# Tuning a minibinder against a Streptomyces DUF6941 family protein

The target, a DUF6941 family protein from Streptomyces: MNIDAALLAEGATGDIRGAITLVGYNQRVVNAPTLPFSFKLTLVVSLSGETEKASQAQISVNLESPEGESAFAFSQPVQLPASTVKGVPSFTNIAMDIPFTGVSYGVYRLTASWREAGQEAQDREIEVFVVNPAEASAPSA

The starting binder: SRSELFEVTVKLPDQEGIEMTRRGENEADAKVPLKSGKTLYINVRIYRAPDGTPTFYRIRAYIE

Structure prediction before any mutation:
């Protein structure tokens, strides 16, 4: 089983086909005029299974503050049934809201991990930059 | 099993191991009171193809 993509957007919707529509794709910069801040981003993870074999694993999400502390963590079991088409893996999408809150500006690190029993985890890391919009227009130091 | 599909772990500094309340075969939610006095709301919905295959997991979460 593989993580085929992990990406951020301002929002996502899906349908019964598993097709995803994104709003504000690849939004990685958050303007926070005051602290503490609160905002939402949506993590989309796309997964593929193995051919002719069902898979089950734990997807874990961890948001790490600039100081290295966990600001949010979430785990969800996901099942990916065996494909009914020979030679074609099954596919599943996950769209997860991430409630970002914090007391500091800087780089927040969002990690999505996929773990099957008896296997090493696969990871994807995305950096989110929380900035003060007043300082964003100031001369660089 | 199907019951395992709605076992969600939320890890905040002082919270974990949240049990979901089912709203049918394809939906569950939870409300988690936080020390701040706010509430974390979680909703998980599973979308399925006509043959029952889960194609999309939608997890909504917000703090209010």
């Amino acid at each position: 089983m593989n993580i085929d993509a992990a990406l951020l957007a301002e929002g996502a919707t899906g349908d019964i086909r598993g097709a995803i529509t994104l709003v504000g794709y690849n939004q990685r910069v958050v303007n926070a005029p005051t602290l503490p801040f609160s905002f939402k981003l949506t993590l989309v993870v796309s997964l593929s299974g193995e051919t002719e074999k069902a898979s089950q694993a734990q997807i874990s999400v961890n948001l790490e503050s600039p100081e290295g502390e966990s600001a949010f963590a979430f785990s969800q079991p996901v099942q990916l049934p065996a494909s009914t088409v020979k030679g074609v893996p099954s596919f599943t999408n996950i769209a997860m809201d991430i409630p970002f809150t914090g007391v500091s500006y800087g780089v927040y690190r969002l990690t999505a991990s996929w773990r099957e029993a008896g296997q090493e985890a696969q990871d994807r890391e995305i950096e989110v930059f929380v900035v003060n919009p007043a300082e964003a227009s100031a001369p660089s130091a | 099993s199907r019951s395992e599909l709605f076992e969600v772990t939320v890890k905040l500094p002082d919270q974990e191991g949240i049990e979901m309340t089912r709203r049918g075969e394809n939906e569950a939610d939870a409300k988690v009171p936080l020390k701040s006095g706010k509430t974390l709301y979680i909703n998980v919905r599973i979308y399925r193809a006509p043959d029952g295959t889960p194609t999309f997991y939608r997890i909504r979460a917000y703090i209010e």

Every structure and binding effect described here is a computer prediction, not a measurement.

1. What do V10L and R58E do to the starting design? Binder Val10 rests against target Phe74, while binder Arg58 contacts target Ala95 and forms a salt bridge with Asp97. Result: The modelled interaction gets weaker, and the starting design remains the running best. The candidate has no reliable pose, so either the bulkier leucine or the reversed charge could be responsible.

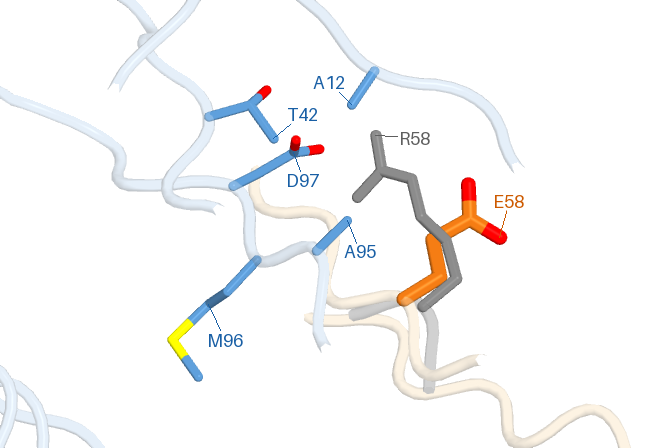
R58E, overlaid on the earlier pose near target Ala95 and Asp97, with the old side chain gray, the new one orange and target residues blue. Only one of the repeated predictions is pictured each time, with dashes for its possible hydrogen bonds; the text follows the consensus of the predictions, so the two can differ.

2. What if R58E is paired with S1D? Binder Ser1 has no lasting target contact, and Arg58 still holds its salt bridge. Result: This time the modelled interaction gets stronger, and both replacements enter the running best. Asp1 stays free, Glu58 only grazes target Ala12, Thr13 and Ala95, and binder Val8 gains contact with target Gln76. The salt bridge appears dispensable, making V10L the likelier culprit in the first candidate.

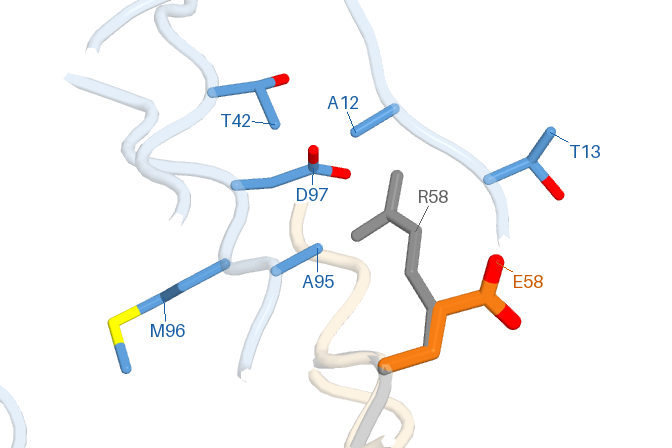
R58E beside target Ala12, Thr13, Ala95 and Asp97.

3. How do T55P and Y57F fare? Both sit in the binder's fifth strand, where Thr55 hydrogen-bonds to target Ile16 and Asn93. Tyr57 lies against target Val78, Thr92 and Ile94, bonds to the Gln79 backbone, and pairs its own backbone with Asn93 and Ala95. Result: The modelled interaction gets much weaker, with no dependable pose. Proline lacks the backbone NH used in strand pairing and phenylalanine lacks tyrosine's hydroxyl, so either loss could matter.

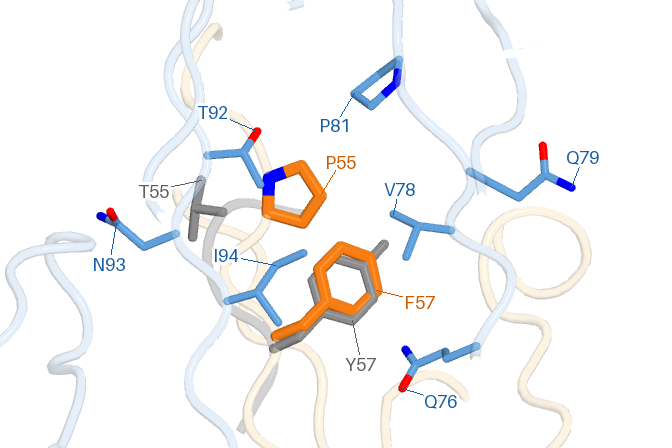
Y57F and T55P among target Val78, Gln79, Thr92, Asn93 and Ile94.

4. What happens with T9L alone? Thr9, in the binder's first strand, makes a backbone hydrogen bond to target Ser75. Result: The replacement weakens the modelled interaction and leaves the pose uncertain. Leucine can make the same backbone bond, so the contacts do not explain the loss.

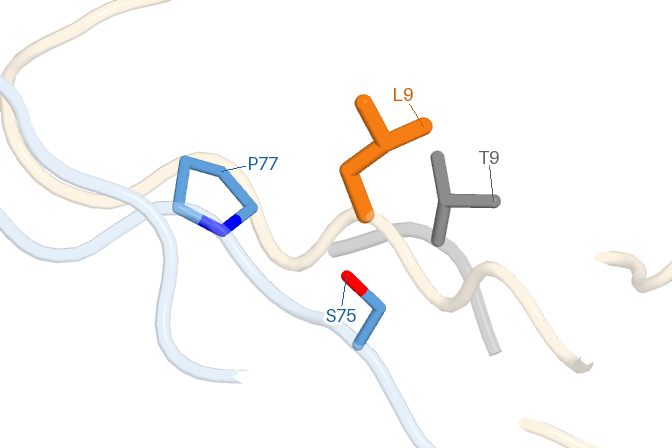
T9L next to target Ser75 and Pro77.

5. What about L12F with F56D? Leu12, in a binder loop, brushes target Phe72 and Ala73. Phe56, on the fifth strand, nestles against target Thr13, Gly14, Ile20, Asn93 and Ala95. Result: A much weaker modelled interaction follows, without a trustworthy pose. Putting a small charged group on this largely nonpolar patch is probably costly, though the larger residue at 12 may contribute.

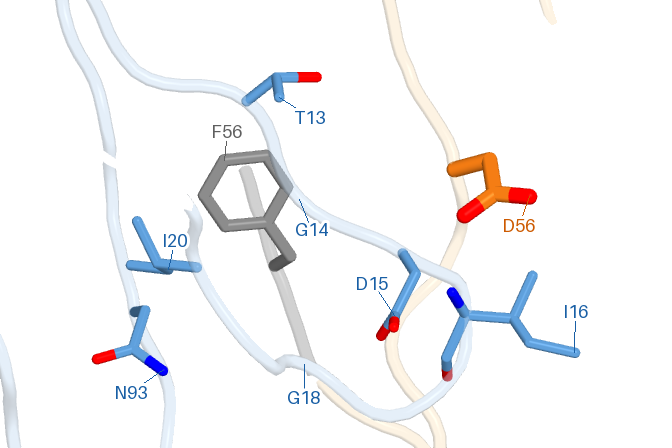
F56D, overlaid on the earlier pose near target Thr13, Gly14, Ile20 and Asn93.

6. What comes of A49S and Y62W? Binder Ala49, in a loop, skims target Ile16, and Tyr62, late in the fifth strand, skims target Pro99. Result: The modelled interaction is about the same, and neither replacement is kept. Ser49 has no steady contact and Trp62 still only grazes Pro99, suggesting that both are peripheral. Binder Leu5 and Pro13 lose their packing on target Gln79 and Ala71, respectively.

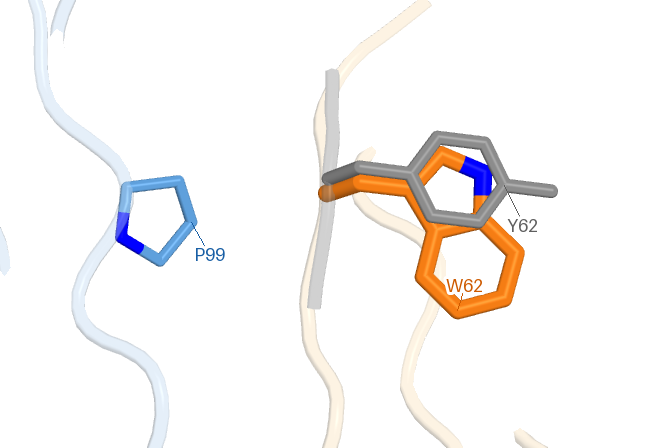
Y62W beside target Pro99.

7. How does the binder respond to V10I, P54T and F56M? Val10 leans on target Phe74, Pro54 lightly touches target Gln79, Pro81 and Thr92, and Phe56 covers the patch around target Gly14 and Ile20. Result: The modelled interaction gets far weaker, and no convincing pose emerges. Flexible methionine may be a poor substitute for a flat ring, but the three replacements cannot be separated.

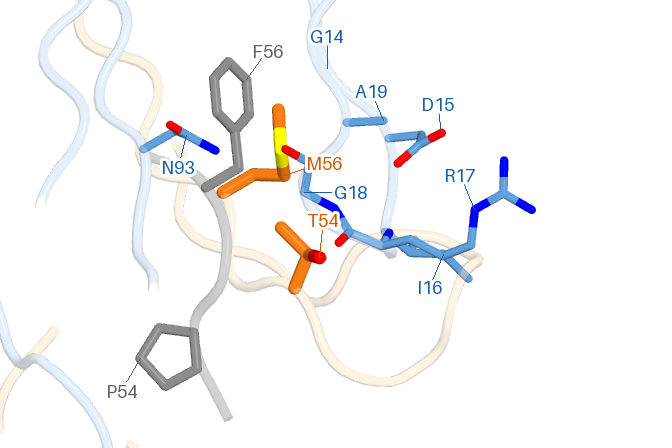
F56M and P54T, overlaid on the earlier pose near target Gly14, Ile16, Gly18 and Asn93.

8. Where do I59V and R60Y lead? Binder Ile59 packs against target Phe74 and Met96 while its backbone pairs with Ala95 and Asp97. Its neighbour Arg60 hardly touches target Asp97. Result: They lead to a weaker modelled interaction and an unresolved pose. Valine is one carbon smaller and may underfill the hydrophobic site, although Tyr60 could share the blame.

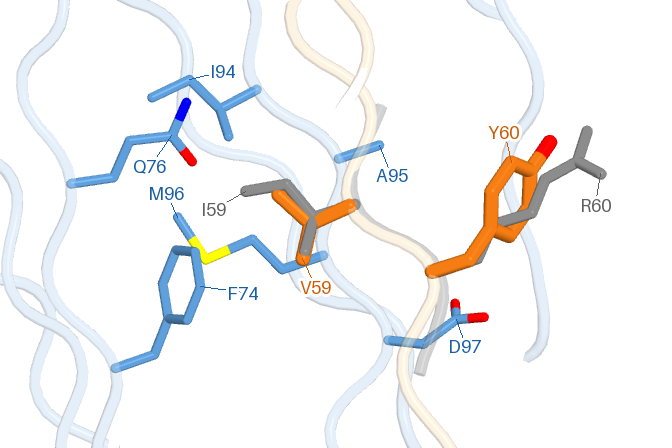
I59V and R60Y near target Phe74, Ala95, Met96 and Asp97.

9. What is the effect of R2E and A49V? Arg2, in the binder's helix, just reaches target Gln79, and Ala49 just reaches target Ile16. Result: The modelled interaction gets weaker. Glu2 has no lasting contact, while Val49 still only brushes Ile16. Such faint contacts offer no clear explanation.

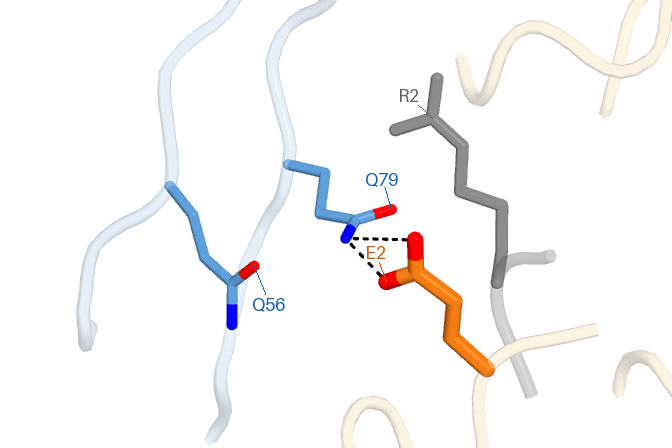
R2E near target Gln56 and Gln79, with the old binder overlaid on the new pose.

10. What does L40N change? Leu40, in the binder's fourth strand, makes glancing contact with target Pro99. Result: With asparagine here, the modelled interaction is weaker. The light contact persists, so the cost may come from placing a polar amide where leucine supports the binder's own hydrophobic packing.

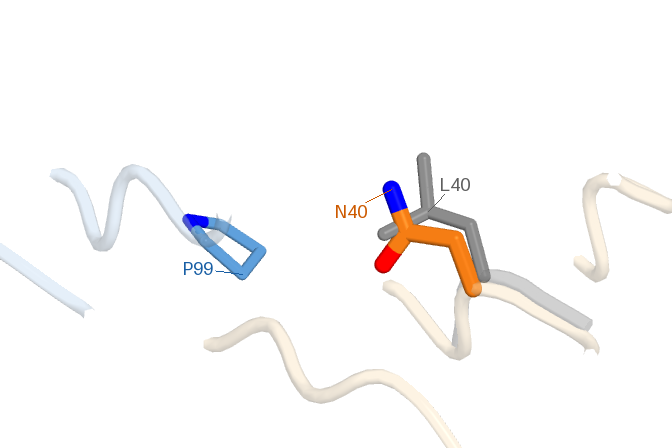
L40N beside target Pro99.

11. What if F56M comes with V44L? Val44, in the binder's fourth strand, grazes target Gln76, while Phe56 lies across target Gly14, Ile20 and Ala95. Result: The modelled interaction weakens sharply, and the pose is unreliable. Methionine at 56 has now accompanied large losses with different partners, which points toward the missing ring without isolating it.

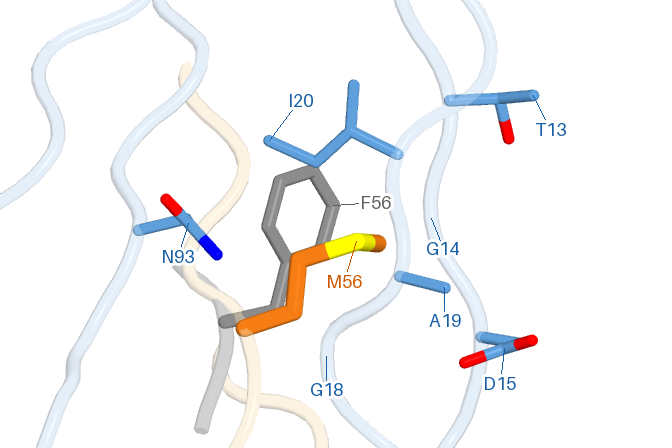
F56M, overlaid on the earlier pose near target Thr13, Gly14, Ile20 and Asn93.

12. How do R48K and F56I compare with the running best? Arg48, ending the binder's fourth strand, brushes target Ile16, and Phe56 occupies its usual patch. Result: The candidate's modelled interaction is far weaker, with no settled pose. Lysine preserves the charge at 48, so suspicion falls on position 56, where hydrophobicity without an aromatic face seems insufficient.

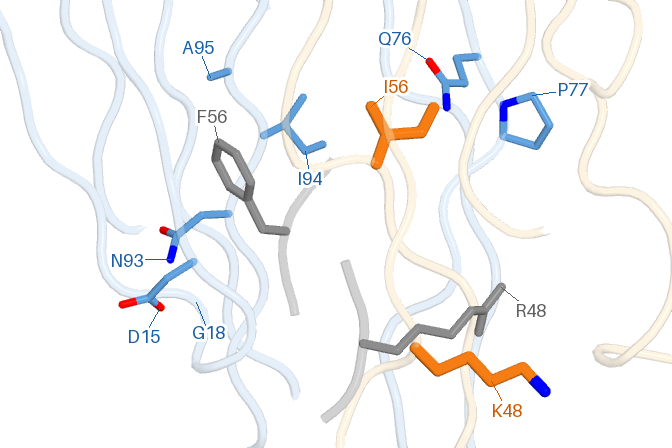
F56I and R48K, overlaid on the earlier pose near target Gly18, Gln76, Asn93 and Ala95.

13. What happens with V8S and I63V? Val8, in a binder loop, sits against target Phe74 and Gln76, and Ile63, near the binder's end, against target Pro99. Result: The modelled interaction is essentially unchanged, and the running best stands. Ser8 keeps the Phe74 contact and hydrogen-bonds to Gln76, while Val63 lets go of Pro99. The effects may cancel, or both may be small.

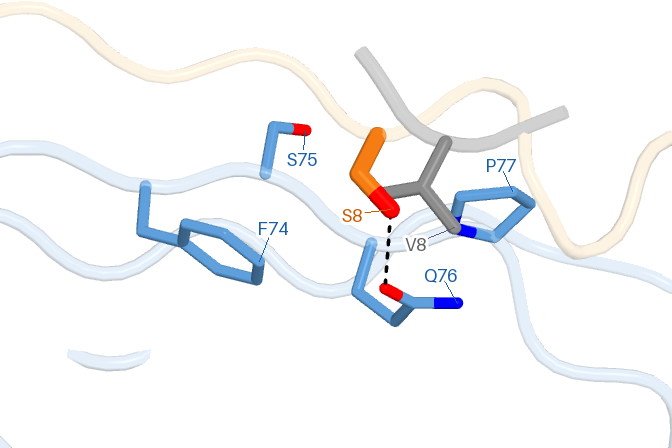
V8S beside target Phe74 and Gln76.

14. What do T9L, R48Q and P54F do together? Binder Thr9 bonds to target Ser75, Arg48 skims target Ile16, and Pro54 skims target Gln79, Pro81 and Thr92. Result: The modelled interaction gets stronger, and all three are carried forward. Leu9 pairs with and packs against Ser75, Gln48 bonds to the Gln79 backbone, and Phe54 meets target Phe91. Binder Asp51 now engages target Thr84 and Val85, although the Val8 contact with target Gln76 and the Thr53 contact with target Pro81 disappear. Since T9L was unfavorable alone, the new aromatic contact or the glutamine bond is the likelier source of the gain.

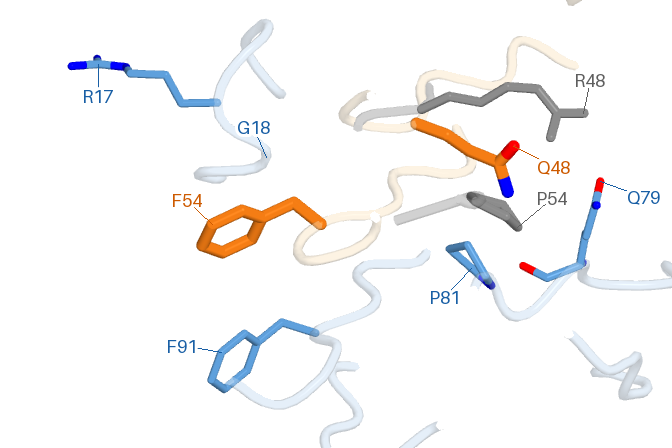
P54F and R48Q near target Gln79, Pro81 and Phe91, with the old binder overlaid on the new pose.

15. What follows from L12V and F54A? Binder Leu12 now rests on target Phe72, and Phe54 on target Phe91. Result: The modelled interaction becomes much weaker, and the pose shifts. Val12 loses steady contact, and Ala54 merely grazes target Arg17, Gly18 and Phe91. Binder Tyr47 and Ala49 pick up contacts around target Gly14 to Arg17, but Val8, Gln48 and Asp51 lose theirs with target Phe74, Gln79 and Thr84. Shrinking both side chains probably loosens hydrophobic anchors at opposite ends of the interface.

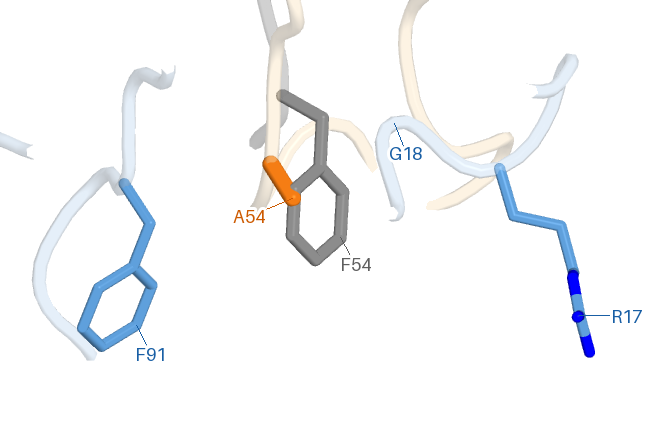
F54A near target Arg17, Gly18 and Phe91.

16. What about V8S combined with I59K? Binder Val8 and Ile59 both touch target Phe74, and Ile59 also contacts Met96 and pairs with the target's strand. Result: The modelled interaction gets far weaker, with no credible pose. V8S was tolerated in an earlier setting, so the likelier cause is lysine's charge against two hydrophobic side chains.

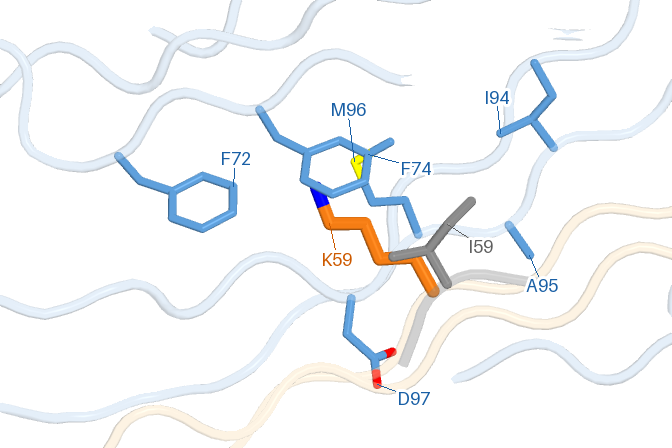
I59K, overlaid on the earlier pose near target Phe72, Phe74 and Met96.

17. What does T55S do by itself? Binder Thr55 pairs its backbone with target Phe91 and Asn93 and packs against Thr92. Result: Removing this methyl group strengthens the modelled interaction, giving a new running best. Ser55 keeps the backbone pairing but gives up the Thr92 packing. Binder Leu5 gains contact with target Pro77, and Gln48 switches from the backbone of target Gln79 to its side chain. The smaller residue may let the strands settle together more comfortably.

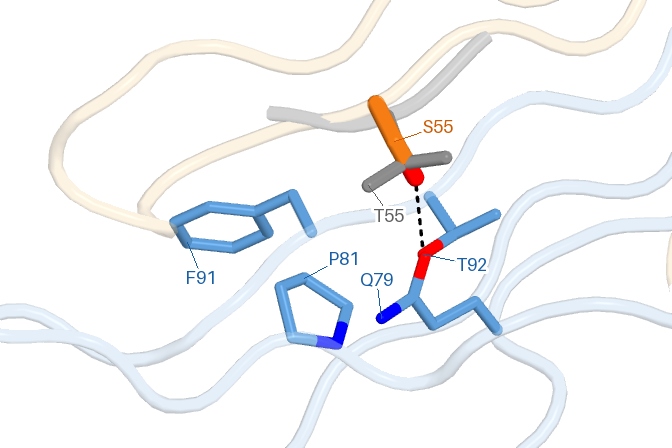
T55S near target Phe91 and Thr92.

18. How do A30Y and I63E fare? Ala30, in the binder's third strand, has no steady target contact, and Ile63 lies against target Pro99. Result: A stronger modelled interaction emerges, and both replacements are kept. Neither new residue holds a target contact, so any benefit is probably indirect. Binder Leu40 now packs against target Pro99, Val8 regains Gln76, and Ala61 bonds to target Lys40. Meanwhile, binder Ile42 leaves target Phe74, and Arg60 loses a bond to target Ala12.

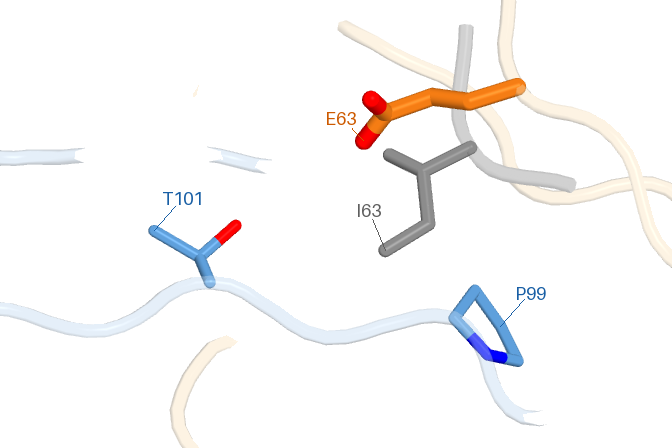
I63E near target Pro99 and Thr101.

The best design overall carries S1D, T9L, A30Y, R48Q, P54F, T55S, R58E and I63E. Its modelled interaction is far stronger than the starting design's, and its interface is predicted with confidence.

The final sequence: DRSELFEVLVKLPDQEGIEMTRRGENEADYKVPLKSGKTLYINVRIYQAPDGTFSFYEIRAYEE

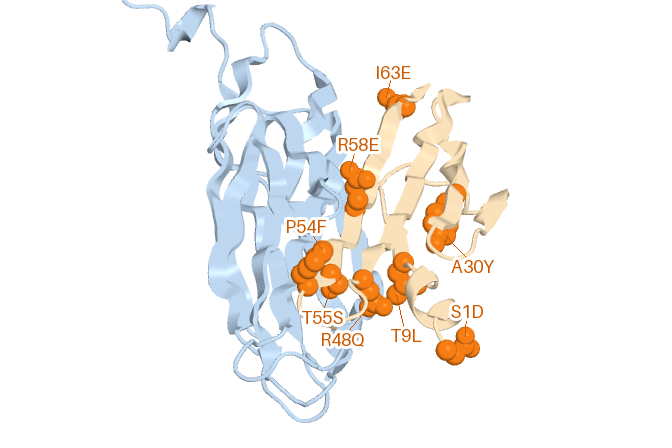
The final complex, with the target pale blue, the binder pale orange and side chains that differ from the start as orange spheres.

For this target, the predictions favor backbone pairing along two stretches: binder residues 53 to 61 with target Phe91 to Asp97, and binder residues 9 and 11 with target Ser75 and Ala73. Aromatic side chains suit the longer stretch, with Phe54 against target Phe91, Phe56 over Gly14 and Ile20, and Tyr57 by Val78 and Ile94. Between them, serine is preferred to threonine at 55.

The models also favor hydrophobic cover for target Phe72, Phe74, Met96 and Pro99, supplied by binder Leu12, Val10, Ile59 and Leu40. Toward the edge, binder Gln48 and Asp51 add hydrogen bonds to target Gln79 and Thr84, and glutamate is acceptable at 58 and 63.

The predictions discourage asparagine at 40 and, with less certainty because these were tested in combination, losing the ring at 54 or 56, proline at 55, a larger residue at 10, and a smaller or charged one at 59.